The target is a polymerase nucleotidyl transferase domain-containing protein from Chloroflexota.

Target sequence: MGTQLPIDALEEFLSKVRSWAASEPEIEAVALVGSYARGEATPESDIDLVLLSRAPGFFIRVTGWVRALGVPLRHEIEDWGRVTSLRVWFAGGPEVEFGFTDLEWGGDASDEGTAEVIRDGIRVVYETASLLSSRLGRAD

Starting minibinder: MSVREEFRREMARVLPEAIERFGGNLGAILRELRRVLKPLVRRHLRNPNPGESEDSIYQIAHSVYRDFRRYAKRYLRRQ

Backbone model:
Amino acid sequence: MGTQLPIDALEEFLSKVRSWAASEPEIEAVALVGSYARGEATPESDIDLVLLSRAPGFFIRVTGWVRALGVPLRHEIEDWGRVTSLRVWFAGGPEVEFGFTDLEWGGDASDEGTAEVIRDGIRVVYETASLLSSRLGRAD
Amino acid sequence: MSVREEFRREMARVLPEAIERFGGNLGAILRELRRVLKPLVRRHLRNPNPGESEDSIYQIAHSVYRDFRRYAKRYLRRQ
């Protein structure tokens, strides 16, 4: 019985993410990827975010920041090498994957997996000093 | 064939077994998918094909896992 998030709800959530990221000096960029970035979300889709940080492990070890974005019901940690994801189920939705990674993510399009994510659709939600925007112009 | 095709084929093989074994327990199903995927990733890290990097192997695995997680969620909602 699920439905994909309406556009207004997605934008409201991303606005919270943007405000939170701006308050966190260790977060340098946030991008939306996956089915919501492609405009292809289904009721089964989660929100997929990639977050670039000088200290990505901190956000995995210390999870209180999640409460700035909603009321968490539970979370799981998924290790994907360079990206470590915190998956959070919020009360009333949404389900969100927060993929924390280092500052060089997306800077070398030779990585087939990262390049494919970018080609499929990516939307910059927050960044300092055009960190992602400058790379995406080269990546396309 | 490609690493992506290999990972997809293995996930397609394992998912029905995981659903049968764990029923509606999505968490257990997803842990089983990751458990099976890990040795495949490790094998390629030890013996990468030309042009494969550690980052690309992990990113492909992550992408394939997300696709099959979405499929599992759709299947369980229909039950």

All structures and binding effects described here are computed, not measured.

## Round 1: E52L

E52L is predicted to improve binding and becomes the template. Neither glutamate nor leucine at this binder loop position holds a steady contact with the target. Nearby, binder S56 gains hydrogen bonds to target D111 and the backbone of E112, while binder Y65 gains one to target E78. Removing a negative charge may help the loop approach this acidic stretch.

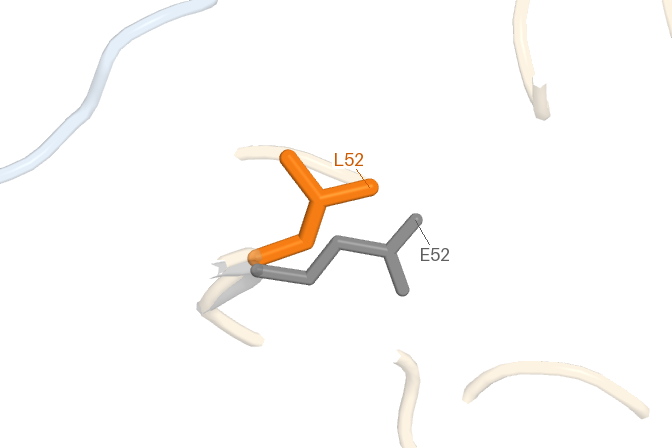
E52L, with the old side chain in gray and the new in orange; target residues, blue in these close-ups, are too distant to appear. Here and below, any dashes link polar atoms that lie close in one sampled model; the text follows the consensus of the predictions, so the two can differ.

## Round 2: L76P

L76P comes out behind in the prediction and is dropped. Binder L76, in helix 3, has no stable target contact to lose, yet the variant cannot be placed on the target with confidence. Proline lacks a backbone NH and probably distorts the helix between binder K73 and R77, which both form salt bridges to the target.

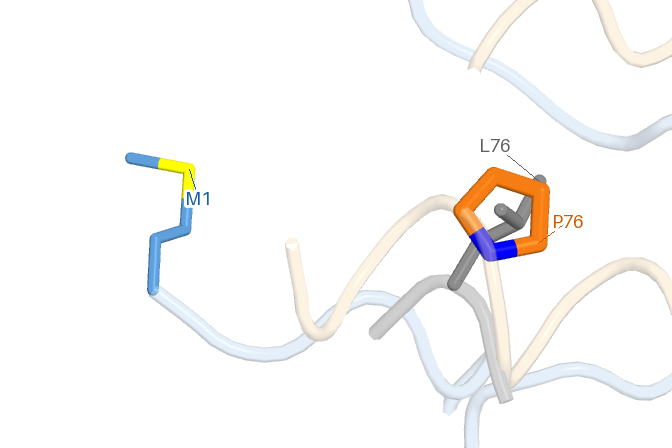
L76P, shown with target M1.

## Round 3: R66I/L76K

R66I/L76K is predicted to diminish binding sharply, and the template stays. Binder R66, in helix 3, forms a salt bridge with target E97 that isoleucine cannot make, whereas L76 has no lasting contact. The lost charge pair is a plausible cause, but the variant's pose is uncertain and the mutations are not tested separately.

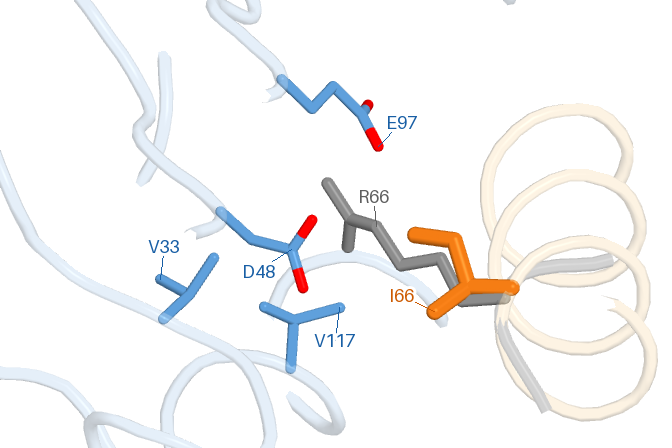
R66I laid onto the template's pose, with target V33, D48, E97 and V117.

## Round 4: R74A

The prediction puts R74A far ahead, making it the new template. Arginine and alanine at this helix 3 position both rest against target E44. Elsewhere, the backbone of binder S53 gains a hydrogen bond to target D111, while binder R31 and R34 lose salt bridges to target E76. These changes do not explain so large a gain. Alanine may stabilize the helix and ease repulsion among the binder's neighboring basic residues.

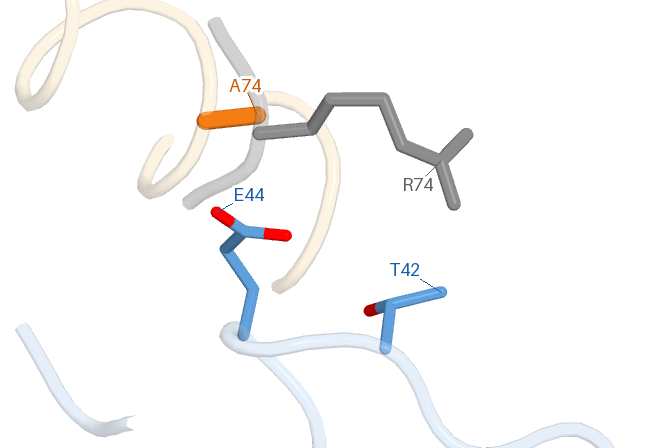
R74A beside target T42 and E44.

## Round 5: H62L/R70H

H62L/R70H is predicted to impair binding severely and is not kept. Both sites lie in helix 3. Binder H62 packs against target W80 and hydrogen bonds to W80 and E97; leucine touches W80 and V83 but cannot make those bonds. Binder R70 lies against target E44 and S45, close to the like-charged R38, while histidine touches only T42. Binder R66 also loses a salt bridge to target D48. Lost polar contacts probably matter, though either mutation could be responsible.

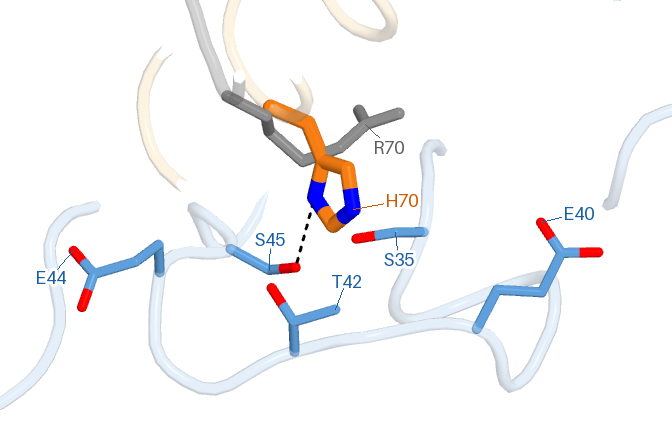
R70H with target S35, E40, T42, E44 and S45.

## Round 6: D67R

D67R falls far behind in the prediction, leaving the template unchanged. Neither side chain at this helix 3 position engages the target steadily, and scattered changes elsewhere, such as the loss of the bond from binder S53's backbone to target D111, offer no clear explanation. One possibility is that another arginine beside binder R66 and R70 crowds the helix with positive charge.

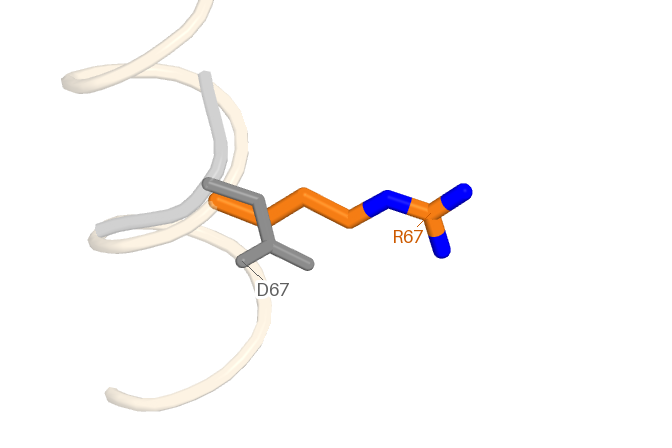
D67R, with no target residue near enough to draw.

## Round 7: G27D/D55N

G27D/D55N is predicted to boost binding, and both mutations join the template. In helix 2, binder G27 has no steady contact, whereas aspartate forms a salt bridge with target R74, despite sitting near the acidic E76. In helix 3, binder D55 lies against target R82, while asparagine hydrogen bonds to the backbone of target E104. Binder K38 gains a bond to the backbone of target D79, and binder S53 and S56 let go of target D111. Either new side chain could account for the gain.

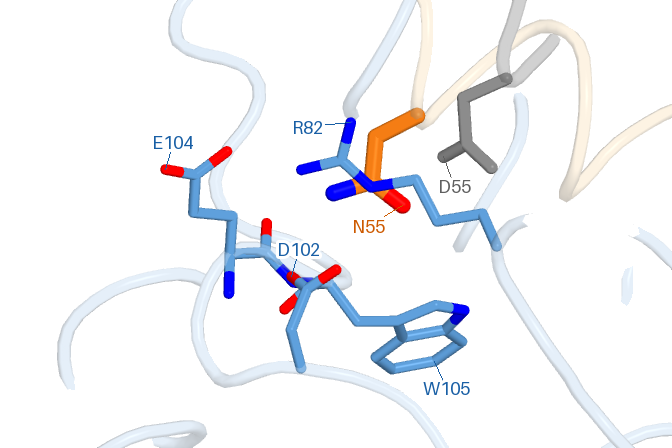
D55N among target R82, D102, E104 and W105.

## Round 8: R66K/D67R

A large drop in binding is predicted for R66K/D67R, so it is discarded. In this template, binder R66 bridges target D48 and D120, and binder D67 pairs with target R38. Lysine keeps only the D48 salt bridge, and arginine at 67 has no stable partner. D67R alone is already heavily penalized in round 6, so this result cannot show whether lysine is tolerated at 66.

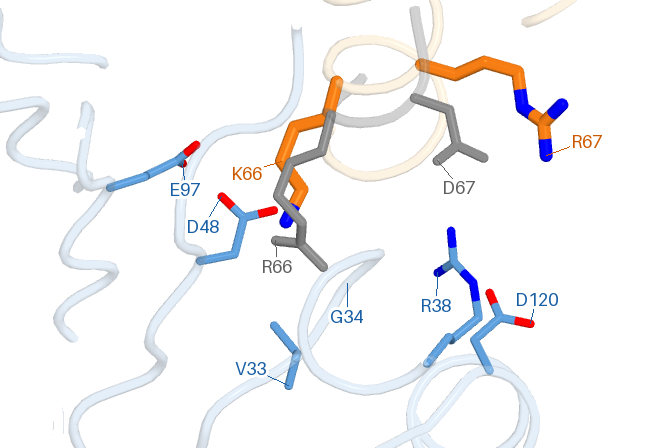
R66K/D67R with target V33, G34, R38, D48, E97 and D120.

## Round 9: K38H/P39A

K38H/P39A leaves predicted binding about the same and is not carried forward. Histidine preserves the hydrogen bond from binder K38 to the backbone of target D79, and neither proline nor alanine at 39 makes a steady contact. This part of helix 2 appears tolerant, perhaps because a bond to the backbone needs a donor but not necessarily a charge.

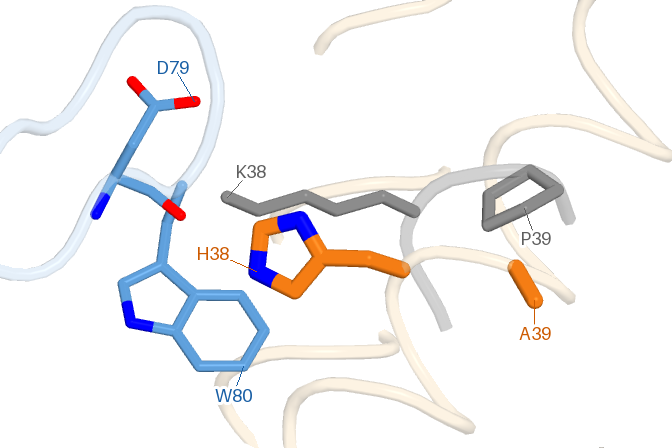
K38H/P39A near target D79 and W80.

## Round 10: R66Y/R77A

R66Y/R77A comes out far behind in the prediction, and the template holds. It removes the helix 3 arginines that pair with target D48 and D120 (binder R66) and with target E44 (binder R77). Neither replacement can form a salt bridge, and no reliable pose emerges. Losing charges that complement this acidic surface is the likely cause, although each mutation's share is unknown.

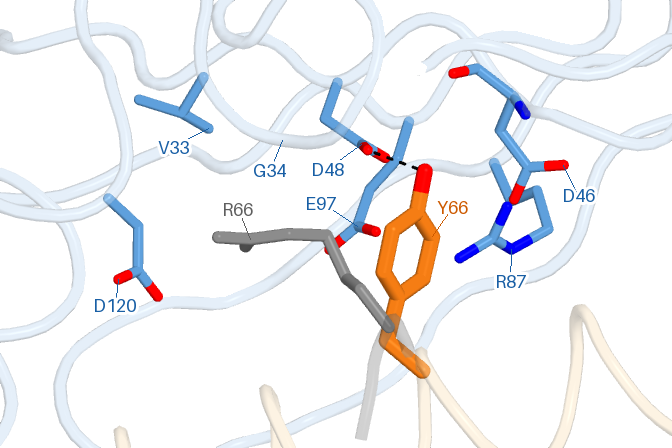
R66Y with target residues including D46, D48, E97 and D120.

## Round 11: F68T

Predicted binding is essentially unchanged by F68T, and the template keeps phenylalanine. Binder position 68 is in helix 3 but has no steady target contact with either residue, which probably explains why a much smaller, polar side chain is tolerated.

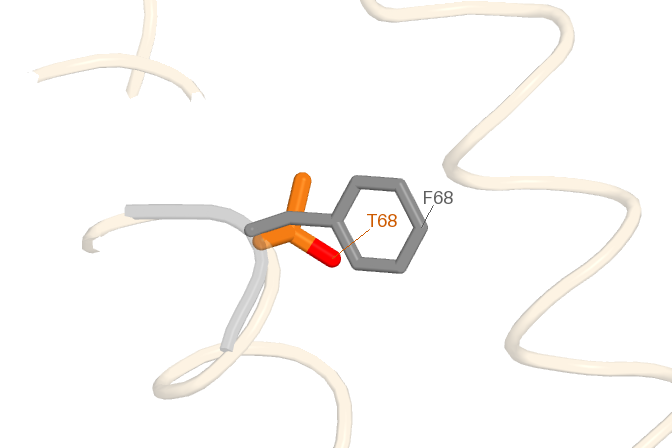
F68T, with no target residue within drawing range.

## Round 12: S63Q

S63Q is predicted to impair binding and is set aside. Binder S63, in helix 3, sits against target D120 and hydrogen bonds to it. Glutamine still touches D120, but bonds instead to the backbone of target V117 and packs against that residue. The binder's loop contacts rearrange too. Serine's short hydroxyl seems to suit the spacing to D120 better than a longer amide.

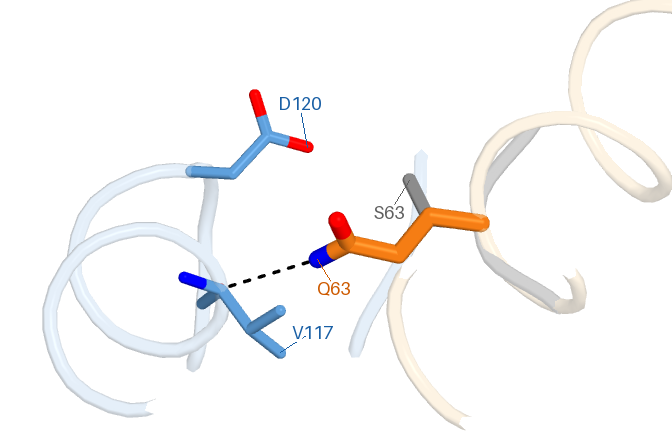
S63Q next to target V117 and D120.

## Round 13: Y58D/R77K

Y58D/R77K is predicted to diminish binding, so neither mutation is retained. Binder Y58, in helix 3, packs against target W80 and R82, while aspartate touches only W80. Lysine at binder position 77 preserves the salt bridge to target E44. The pose shifts, and binder R4 trades target E116 for D120. Loss of the aromatic ring is the likelier cause, but it is not isolated here.

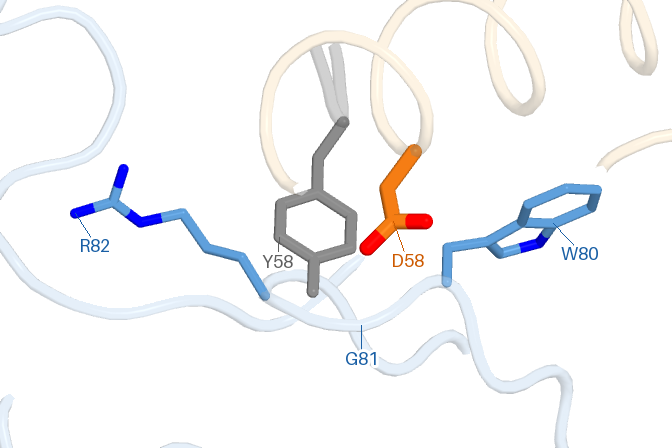
Y58D alongside target W80, G81 and R82.

## Round 14: K73I

K73I is predicted to impair binding greatly and is not adopted. From helix 3, binder K73 forms salt bridges with target D46 and E95 and a hydrogen bond to the backbone of E44. Isoleucine keeps only the packing against E44, and the binder shifts on the target. The lysine's charge appears to be an anchor, outweighing any repulsion from nearby target R87.

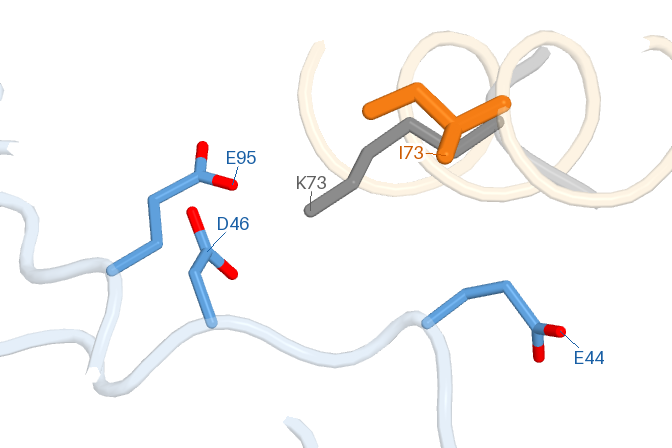
K73I with target E44, D46 and E95.

## Round 15: Y58G

With Y58G, the design lands far behind in the prediction, and the template stands. Glycine gives up the packing of binder Y58 against target W80 and R82 entirely, and may also loosen helix 3. The penalty is larger than in round 13, where aspartate still touches W80, suggesting that side-chain bulk here matters.

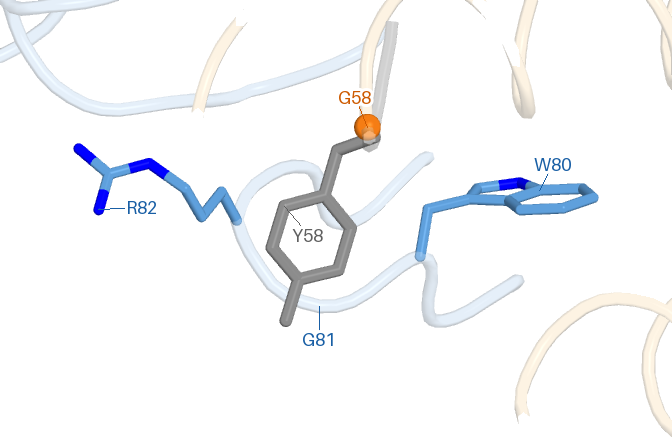
Y58G opposite target W80, G81 and R82.

## Round 16: R69W

R69W is predicted to diminish binding drastically and is left out. Binder R69, in helix 3, forms salt bridges with target D46, D48, E78 and E97 while lying against the like-charged R87. With tryptophan, the model finds no trustworthy placement. A bulky, neutral ring probably neither fits this acidic cluster nor offsets its charge.

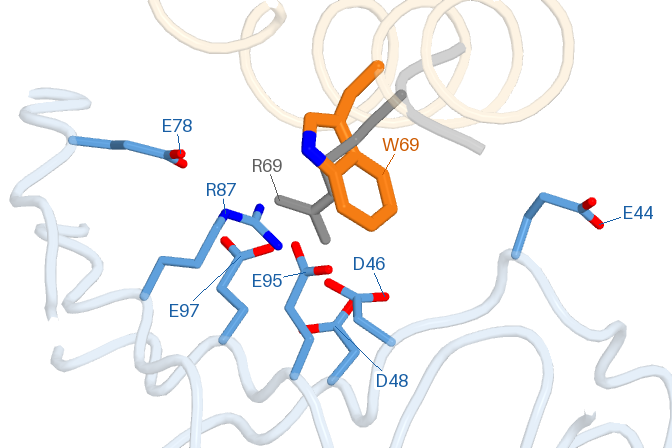
R69W amid target E44, D46, D48, E78, R87, E95 and E97.

## What the target wants

The best design is the round 7 template, carrying G27D/E52L/D55N/R74A. It comes out far ahead of the start in the prediction, with a confidently modelled interface.

Final sequence: MSVREEFRREMARVLPEAIERFGGNLDAILRELRRVLKPLVRRHLRNPNPGLSENSIYQIAHSVYRDFRRYAKAYLRRQ

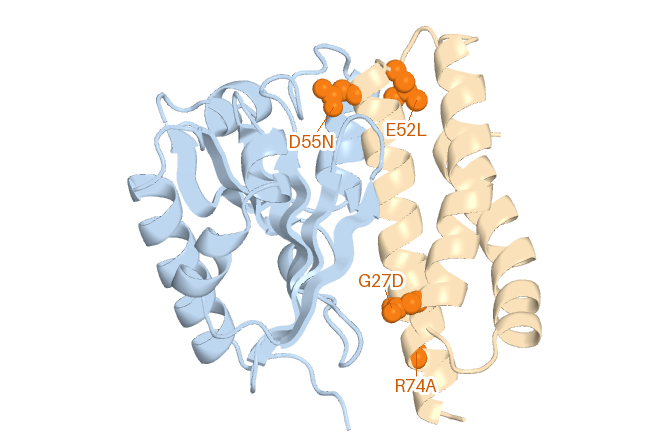
The final complex, with the target in pale blue, the binder in pale orange and the side chains that differ from the start as orange spheres.

The predictions favor a binder whose helix 3 presents long, positive side chains to the target's acidic residues. The clearest cases are binder R69, facing target D46, D48, E78 and E97, and binder K73, facing target D46 and E95. Binder R66 and R77 extend the pattern to target D120 and E44, though they are only mutated in combinations.

Around target W80, the predictions favor keeping an aromatic residue at binder 58 and, less certainly, a hydrogen-bonding histidine at 62. Binder R34, L37 and Y65 also pack there but are untested. Binder 63 does better with a short hydroxyl toward target D120.

Positive charge is not favored everywhere. The models prefer alanine at binder 74, aspartate at 67, leucine at 52, and D27 together with N55. Binder positions 38, 39 and 68 tolerate the changes tried. The changes to avoid are hydrophobic replacements at 69 or 73, arginine at 67, glycine at 58, glutamine at 63 and proline at 76.